The target was the bacterial HicB-like antitoxin of toxin-antitoxin system domain-containing protein.

Target sequence: MKKYAIVVERAERNYAAYVPDLPGCVATGVTVEETERHLREAIELHIEGMREDGLEVPDPSSIVDYLEIAGGLL

Starting nanobody, numbered sequentially along the chain: QVQLVETGGGLVQTGGSLRLSCKASGRTSGIAANGWFRQAPGKERDFVAKIYGRSGDTTYADSVKGRFTISRDNASNMVYLLMNNLKPEDTAVYYCAAEIYDYLATSPEGYSIYWGQGTQVTVSS

Predicted structure:
């Protein structure tokens, strides 16, 4: 079992998400939960497609984190 | 490389029901979602319904919500559109669609769309 980091972005009417370690692997949804469900599907299809072509699947290597920035600088 | 064949179209009276079927064949690996679109004479092809192959999540056009149901049988690669309470406004050629995931695509969409040949649905008054 491998854990891929994901990033979920708010858009005007929905959400979009991507996988830093799988370039081009993206999904959308109307909620964060739906977007993550759709991204899981995209990750599976991405990995399956690479394996069908005999390619090595990139291992998870990214970490996503939060840094607090002083409000006056904003 | 993916072939989609629709069946089940025909003539039906207002208020009637019809079930469209779509068989996917060929290279069906990578199908992420299936959908139905329709095109009335002189109009552009409009979205009707979509189903994600793994989650089963569905989305419908407002004009068909509550009347149409999309479903998928993963074992047989069959996709269905059950159309109840049909109206003359539903008259159109209905196209089956498949969204194929391509890990080589660089666009945010990441998908290619494939179309069937269409099947005529005519709803008489």
């Amino acid at each position: 079992m491998k854990k891929y980091a994901i990033v979920v972005e708010r858009a005007e009417r929905n959400y979009a998400a991507y996988v830093p370690d799988l370039p081009g692997c993206v999904a959308t949804g109307v909620t964060v939960e739906e977007t993550e469900r759709h991204l899981r599907e995209a990750i599976e299809l991405h990995i399956e497609g690479m394996r069908e072509d005999g390619l090595e699947v990139p291992d998870p290597s990214s970490i996503v984190d939060y840094l607090e920035i002083a409000g006056g600088l904003l | 490389q993916v072939q989609l064949v629709e069946t089940g179209g025909g003539l039906v009276q207002t208020g009637g029901s019809l079930r469209l079927s779509c068989k996917a064949s060929g290279r069906t690996s990578g199908i992420a979602a299936n959908g139905w679109f329709r095109q009335a004479p002189g109009k552009e092809r409009d979205f009707v319904a979509k189903i994600y192959g793994r989650s089963g999540d569905t989305t419908y056009a407002d004009s068909v919500k509550g009347r149409f149901t999309i479903s998928r049988d993963n074992a047989s690669n069959m996709v269905y559109l059950l159309m109840n309470n049909l109206k003359p406004e539903d008259t159109a050629v209905y196209y089956c669609a498949a969204e194929i995931y391509d890990y080589l695509a660089t666009s945010p969409e990441g998908y290619s769309i494939y179309w069937g040949q269409g099947t005529q649905v005519t709803v008489s008054s």

The structures and binding outcomes described here were all computed, not measured.

## Design 1: S29R + A32L + S107P

S29R + A32L + S107P left predicted affinity about level, and the starting nanobody was kept. In CDR1, R29 replaced serine's hydrogen bond to target E52 with a salt bridge, and L32 rested against target L45, which alanine had only grazed. P107 in CDR3 reached target G24. Why these additions brought no net benefit was unclear.

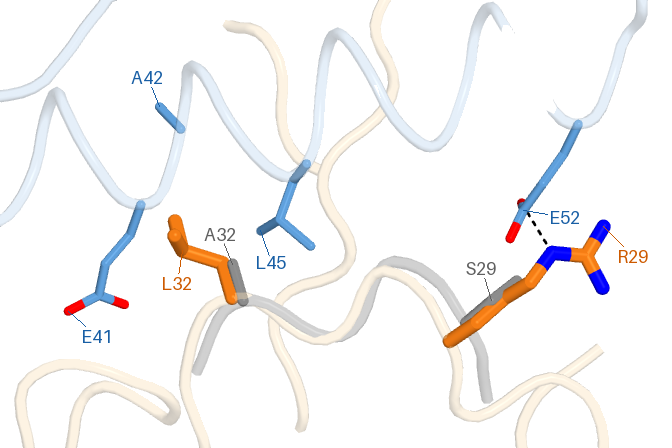
A32L and S29R are shown with target E41, A42, L45 and E52, with old side chains gray, new ones orange and target residues blue. These views use one predicted model apiece and draw its polar contacts as dashes; the text counts only contacts that most of the models share.

## Design 2: S29R + Y103L + Y111S

Predicted affinity fell with S29R + Y103L + Y111S, which was discarded. The complex could not be modelled reliably. In the starting design, Y103 of CDR3 had lain against target H46, G49, M50, D53 and L55 and hydrogen-bonded to D53, while binder Y111 only brushed the target. Leucine lacks both the broad ring and the hydroxyl, making Y103L a plausible, though unisolated, cause.

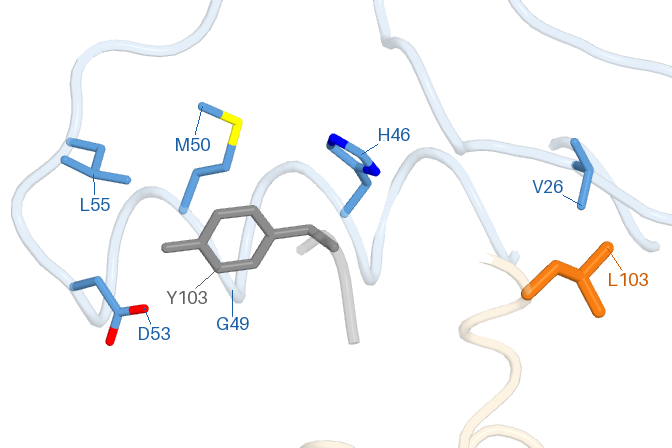
Y103L is laid onto the earlier pose beside target V26, H46, G49, M50, D53 and L55.

## Design 3: R27Y + G53H + Y101L

R27Y + G53H + Y101L came out behind the starting design in the prediction and was dropped. No dependable binding arrangement emerged. Binder R27 and G53 had made only marginal contact, whereas Y101 in CDR3 had covered target L45 and H46 and hydrogen-bonded to H46. Leucine could not make that bond, and histidine may also have crowded the space near target E41.

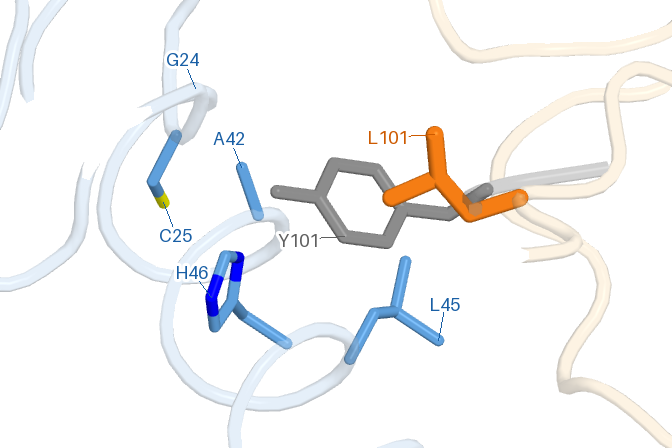
Y101L is superimposed on the earlier pose with target G24, C25, A42, L45 and H46.

## Design 4: S29R + A32L + S55Y

Predicted affinity rose with S29R + A32L + S55Y, making this the best design so far. Binder R29 again paired with target E52, and binder L32 met target L45. In CDR2, Y55 traded serine's hydrogen bonds to target E41 for contact with its larger side chain, while binder R54 gained a backbone hydrogen bond to E41 but lost target L45 and E48. Design 1 shared the CDR1 mutations, which pointed to the tyrosine as helpful, although the designs also differed at position 107.

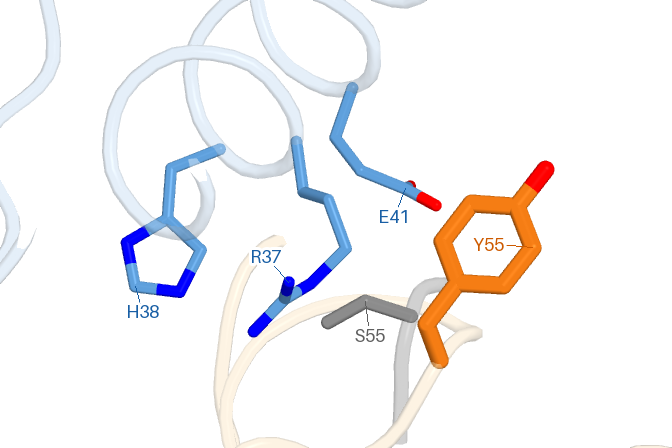
S55Y is shown with target R37, H38 and E41.

## Design 5: Y103F + Y111L

Y103F + Y111L was computed to be strongly unfavorable against design 4 and was rejected. The nanobody's placement became uncertain. Phenylalanine kept the ring at binder position 103 but removed the hydroxyl that had bonded to target D53, suggesting that this polar anchor mattered. However, binder Y111, though only lightly touching target V26, was replaced both here and in design 2, so its loss could also have contributed.

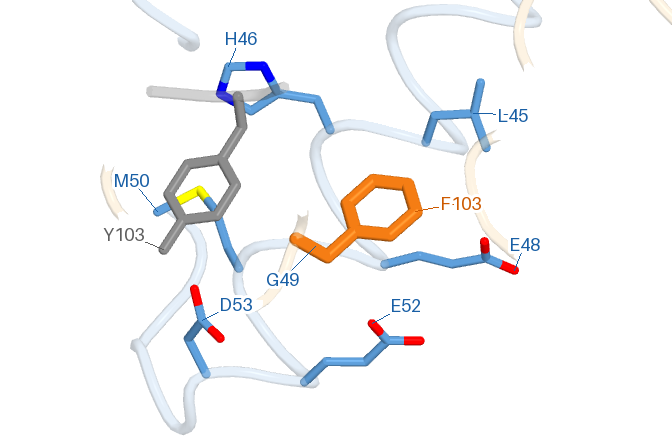
Y103F is overlaid on the earlier pose with target L45, H46, E48, G49, M50, E52 and D53.

## Design 6: G30S + G53A

G30S + G53A came out ahead of design 4 in the prediction and became the best design so far. Like the glycines before them, S30 in CDR1 only skimmed target L45, and A53 in CDR2 only skimmed target E41. Nearby, binder Y52 regained contact with target E41, and binder R54 recovered target L45 and its salt bridge to E48. Replacing flexible glycines may have steadied the loops.

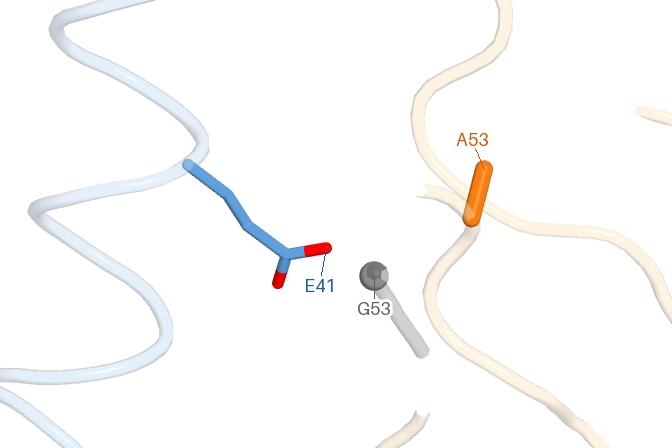
G53A is shown next to target E41.

## Design 7: G110N + S112T

Predicted affinity was essentially unchanged by G110N + S112T, so design 6 stayed. Neither CDR3 position held a lasting contact with the target before or after mutation, which fitted the neutral result.

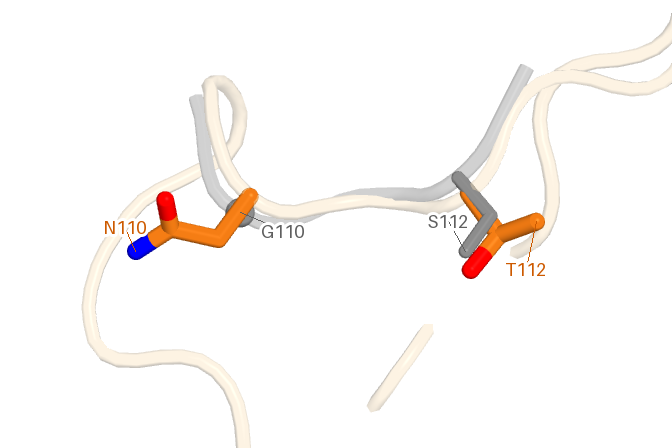
G110N and S112T are shown, with no target residue near enough to draw.

## Design 8: Y52L + A53S + Y55V

With Y52L + A53S + Y55V, predicted affinity fell sharply, and the mutations were set aside. The model gave no trustworthy complex. In design 6, binder Y52 had rested on target H38 and E41, while binder Y55 had stretched along target R40, E41 and E44, hydrogen-bonding to E44 and, through backbone, to E41. Smaller aliphatic residues probably suited this polar helix face poorly, since tyrosine offers both a broad surface and a hydroxyl.

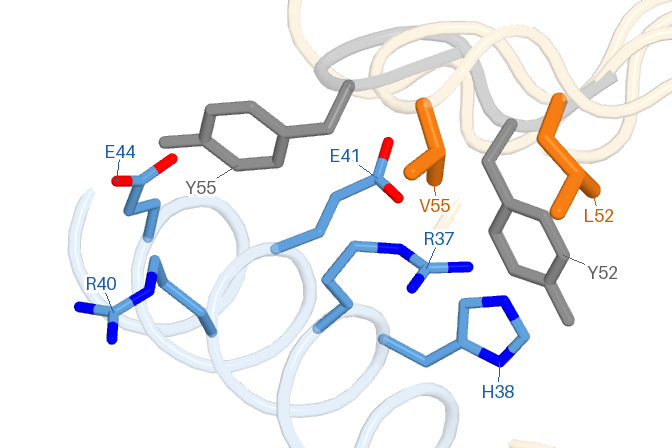
Y55V and Y52L are shown with target R37, H38, R40, E41 and E44.

## Design 9: E99L + S107P

E99L + S107P came out far behind design 6 in the prediction and was not kept. Position 99 of CDR3 had no steady target contact as either residue, and P107 newly touched target G24. Elsewhere, binder R27 lost a salt bridge to target E52, and binder P108 lost contact with target V26. The loops may have adjusted, but these changes did not readily explain so large a decline.

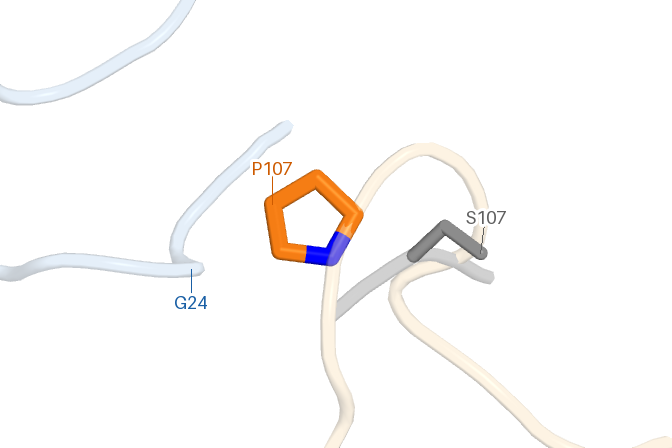
S107P is shown beside target G24.

## Design 10: R54A + D57E + Y101K

R54A + D57E + Y101K was computed to be highly unfavorable, leaving design 6 in place. No binding mode was well supported. In CDR2, R54 had formed salt bridges to target E44 and E48, which alanine cannot do, and D57 had engaged target R37 and H38, where glutamate might overreach. Lysine at binder position 101 put a charge where tyrosine had covered target A42, L45 and H46. Any of these could have been responsible.

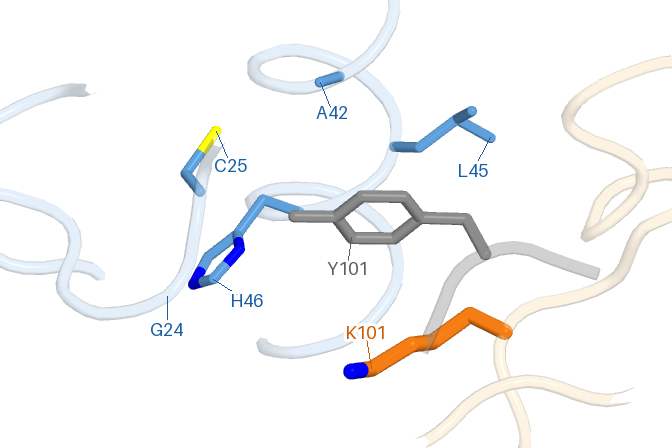
Y101K is placed on the earlier pose with target G24, C25, A42, L45 and H46.

## Design 11: L32R + Y52L + A53K

Predicted affinity fell steeply for L32R + Y52L + A53K, which was also dropped. Its docking was too uncertain to interpret. Arginine replaced the binder leucine that had met hydrophobic target L45, and Y52L removed the ring against target H38 and E41. Although lysine at binder position 53 complemented target E41 in charge, it may have been too long for the site.

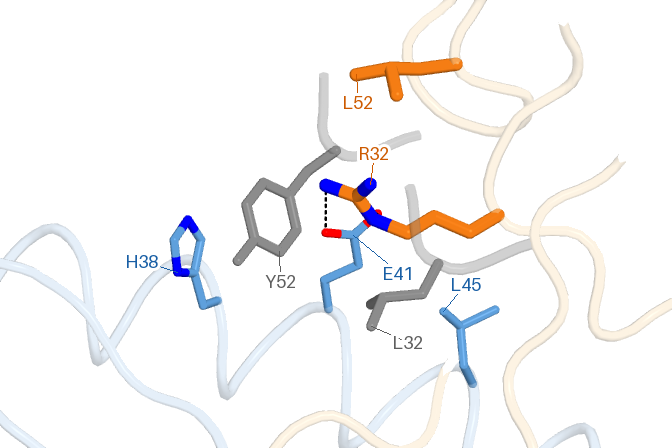
L32R and Y52L are shown with target H38, E41 and L45.

## Design 12: R29K + R54S + Y55S

R29K + R54S + Y55S came out behind design 6 in the prediction and was discarded. Binder K29 did not keep arginine's salt bridge to target E52. Binder S54 still touched target E41 but no longer reached E44, L45 or E48. Binder S55 hydrogen-bonded to target E41 and touched R37, giving up R40 and E44. Weaker charge pairing and thinner coverage of the helix were likely explanations.

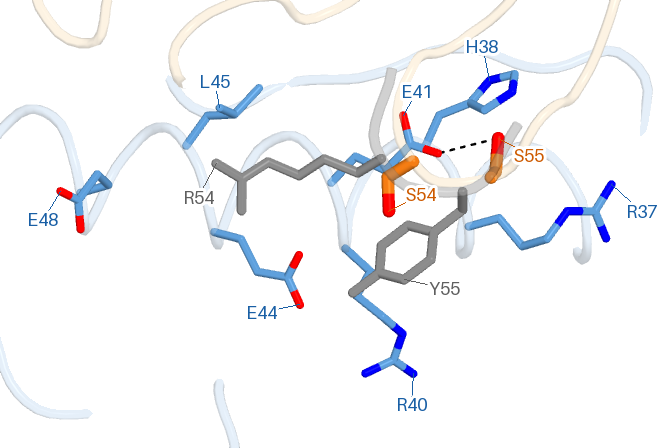
Y55S and R54S are shown with target R37, H38, R40, E41, E44, L45 and E48.

## Design 13: R27T + A53G + R54T

R27T + A53G + R54T brought a large fall in predicted affinity, and design 6 was retained. Binder T27 lost arginine's salt bridge to target E52. Binder T54 hydrogen-bonded to target E41 but gave up the salt bridges to E44 and E48. With glycine back at position 53, binder Y52 slipped off target E41 and binder Y55 off target E44. Removing positive charge opposite this acidic helix was probably costly, and CDR2 may have loosened too.

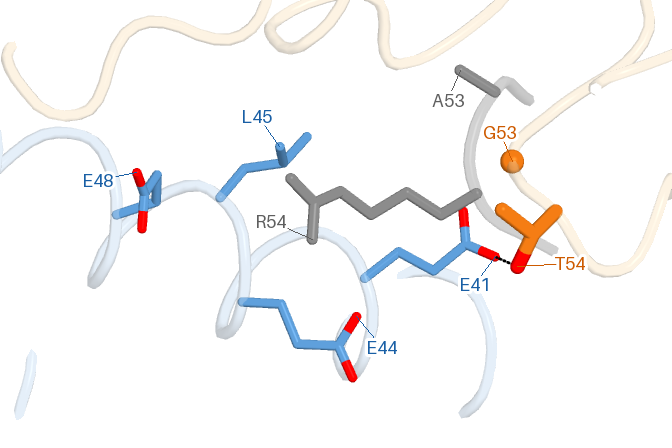
R54T and A53G are shown with target E41, E44, L45 and E48.

## Design 14: Y52W + Y55N + Y103E

The prediction put Y52W + Y55N + Y103E far behind design 6, and it was rejected. The complex was left poorly defined. Each mutation replaced an interface tyrosine of the binder: tryptophan added bulk by target H38 and E41, asparagine offered less surface to target R40 and E44, and glutamate placed negative charge near target D53 and the hydrophobic M50 and L55. Their separate effects could not be distinguished.

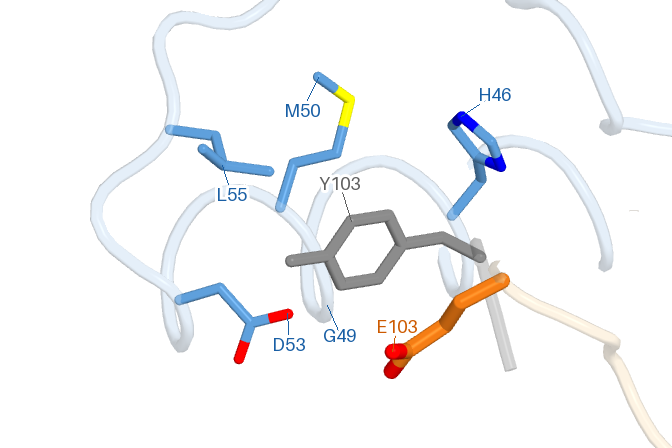
Y103E is shown with target H46, G49, M50, D53 and L55.

## Design 15: N34M + S107P + G110N

N34M + S107P + G110N was computed to be favorable and replaced design 6 as the best design so far. CDR3 gained a foothold at previously unengaged positions: P107 lay against target G24 and V26, and N110 hydrogen-bonded to the G24 backbone. M34 in CDR1, like the asparagine before it, made no steady target contact. Binder L32 additionally reached target H38 and A42, and binder K50 paired with target E34, although the salt bridges from binder R27 to target E52 and binder R54 to target E44 disappeared.

S107P and G110N had each appeared earlier without a gain, so they may have depended on each other or on M34 reshaping the loops' support.

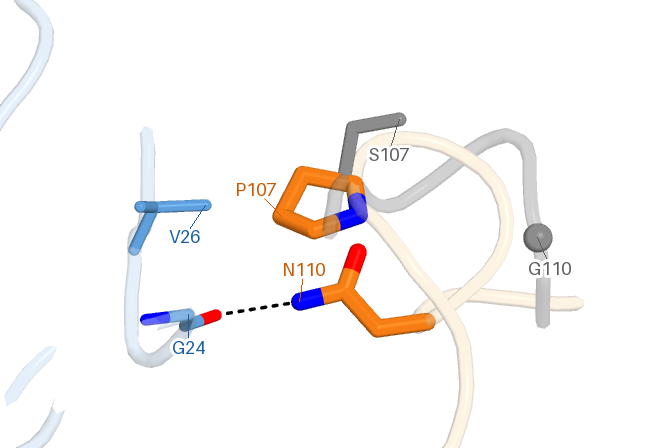
S107P and G110N are shown with target G24 and V26.

## Design 16: E99L + T106P + I113E

Predicted affinity rose with E99L + T106P + I113E, and this became the best design so far. In CDR3, L99 gave up glutamate's hydrogen bond to target H38, and binder Y111 formed one to H38 instead. Binder positions 106 and 113 remained without steady target contacts, though proline may have stiffened the loop. E99L had also been part of the steep decline in design 9, so its effect may have depended on the surrounding sequence.

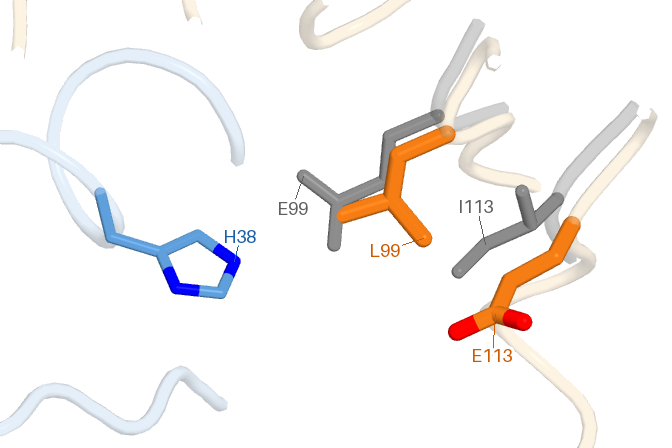
E99L and I113E are shown with target H38.

## Design 17: R29N + S30A + Y55D

R29N + S30A + Y55D came out far behind design 16 in the prediction and was not carried forward. Binder N29 gained a hydrogen bond to target E52, and A30, like serine, scarcely met target L45. Binder D55 kept the backbone hydrogen bond to target E41 but lost tyrosine's contacts with R40 and E44 and brought a like charge close to E41. Binder Y52 also lost target E34. Repulsion and reduced coverage at position 55 seemed the likeliest causes.

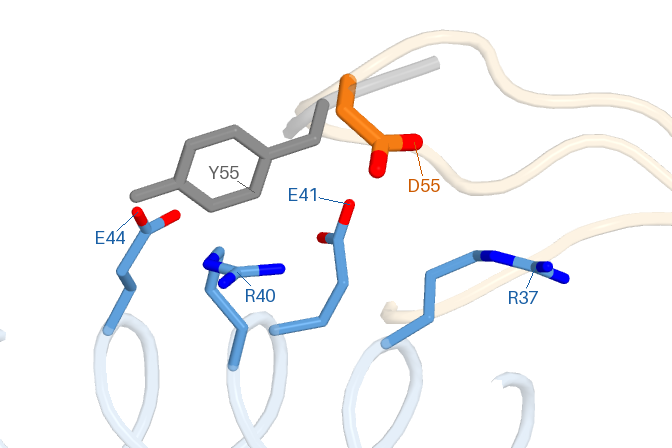
Y55D is shown with target R37, R40, E41 and E44.

## Design 18: R29N + S30Y + Y101V

R29N + S30Y + Y101V was computed to be strongly unfavorable, so design 16 stood. Binder N29 only grazed target L45, while Y30 reached target G49 and hydrogen-bonded to D53. Binder V101 still touched target L45 and H46 but lost A42 and the hydrogen bond to H46. The nanobody shifted, separating binder K50 from target E34 and binder L32 from target H38. The new contacts apparently did not compensate for the displacement.

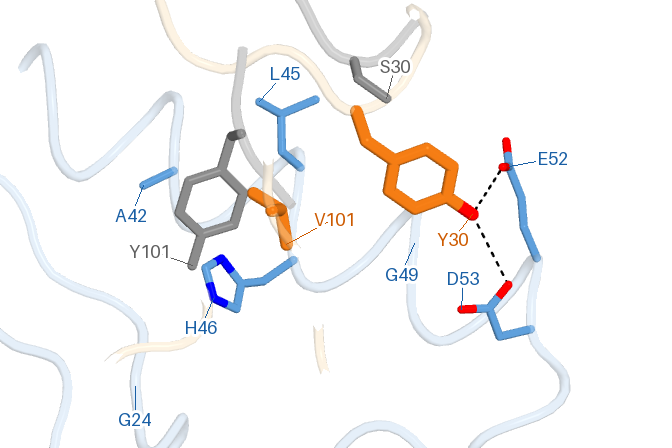
Y101V and S30Y are shown with target G24, A42, L45, H46, G49, E52 and D53.

## The overall best design

Design 16 was the best overall, far ahead of the start in predicted affinity and with a confidently modelled interface. It carried S29R + G30S + A32L + N34M + G53A + S55Y + E99L + T106P + S107P + G110N + I113E.

Final sequence: QVQLVETGGGLVQTGGSLRLSCKASGRTRSILAMGWFRQAPGKERDFVAKIYARYGDTTYADSVKGRFTISRDNASNMVYLLMNNLKPEDTAVYYCAALIYDYLAPPPENYSEYWGQGTQVTVSS

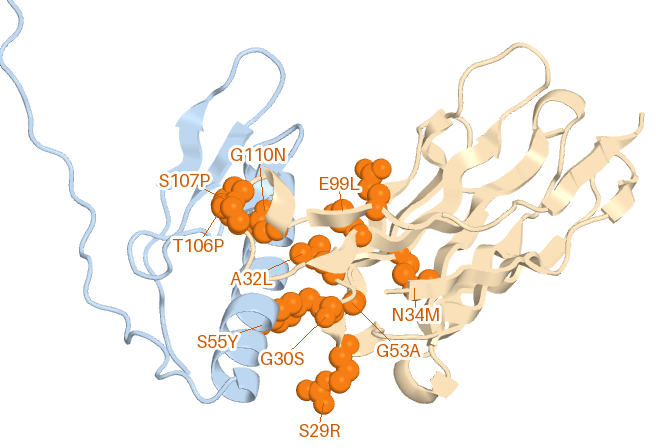
The final complex is shown with the target pale blue, the binder pale orange and side chains that differ from the start as orange spheres.

## What the predictions favored

The predictions favored tyrosines along the target's helical surface, where they could combine broad contact with hydrogen bonds. Binder Y52 covered target E34, H38 and E41, and binder Y55 covered target R40, E41 and E44. Binder Y101 bonded to target H46, and binder Y103 bonded to target D53 while lying against M50 and L55.

Around these, the favored binder had hydrophobic L32 against target A42 and L45, and positive K50 and R54 opposite target E34 and E48. Its P107, N110 and Y111 extended the interface to target G24 and V26 through a compact ring and hydrogen bonds to the target backbone.

The predictions argued against replacing the tyrosines, shortening binder R54, placing acidic residues at binder positions 55 or 103, and adding bulk at 53. Because mutations always came in groups, these were tendencies of combinations, and no single residue's contribution was isolated.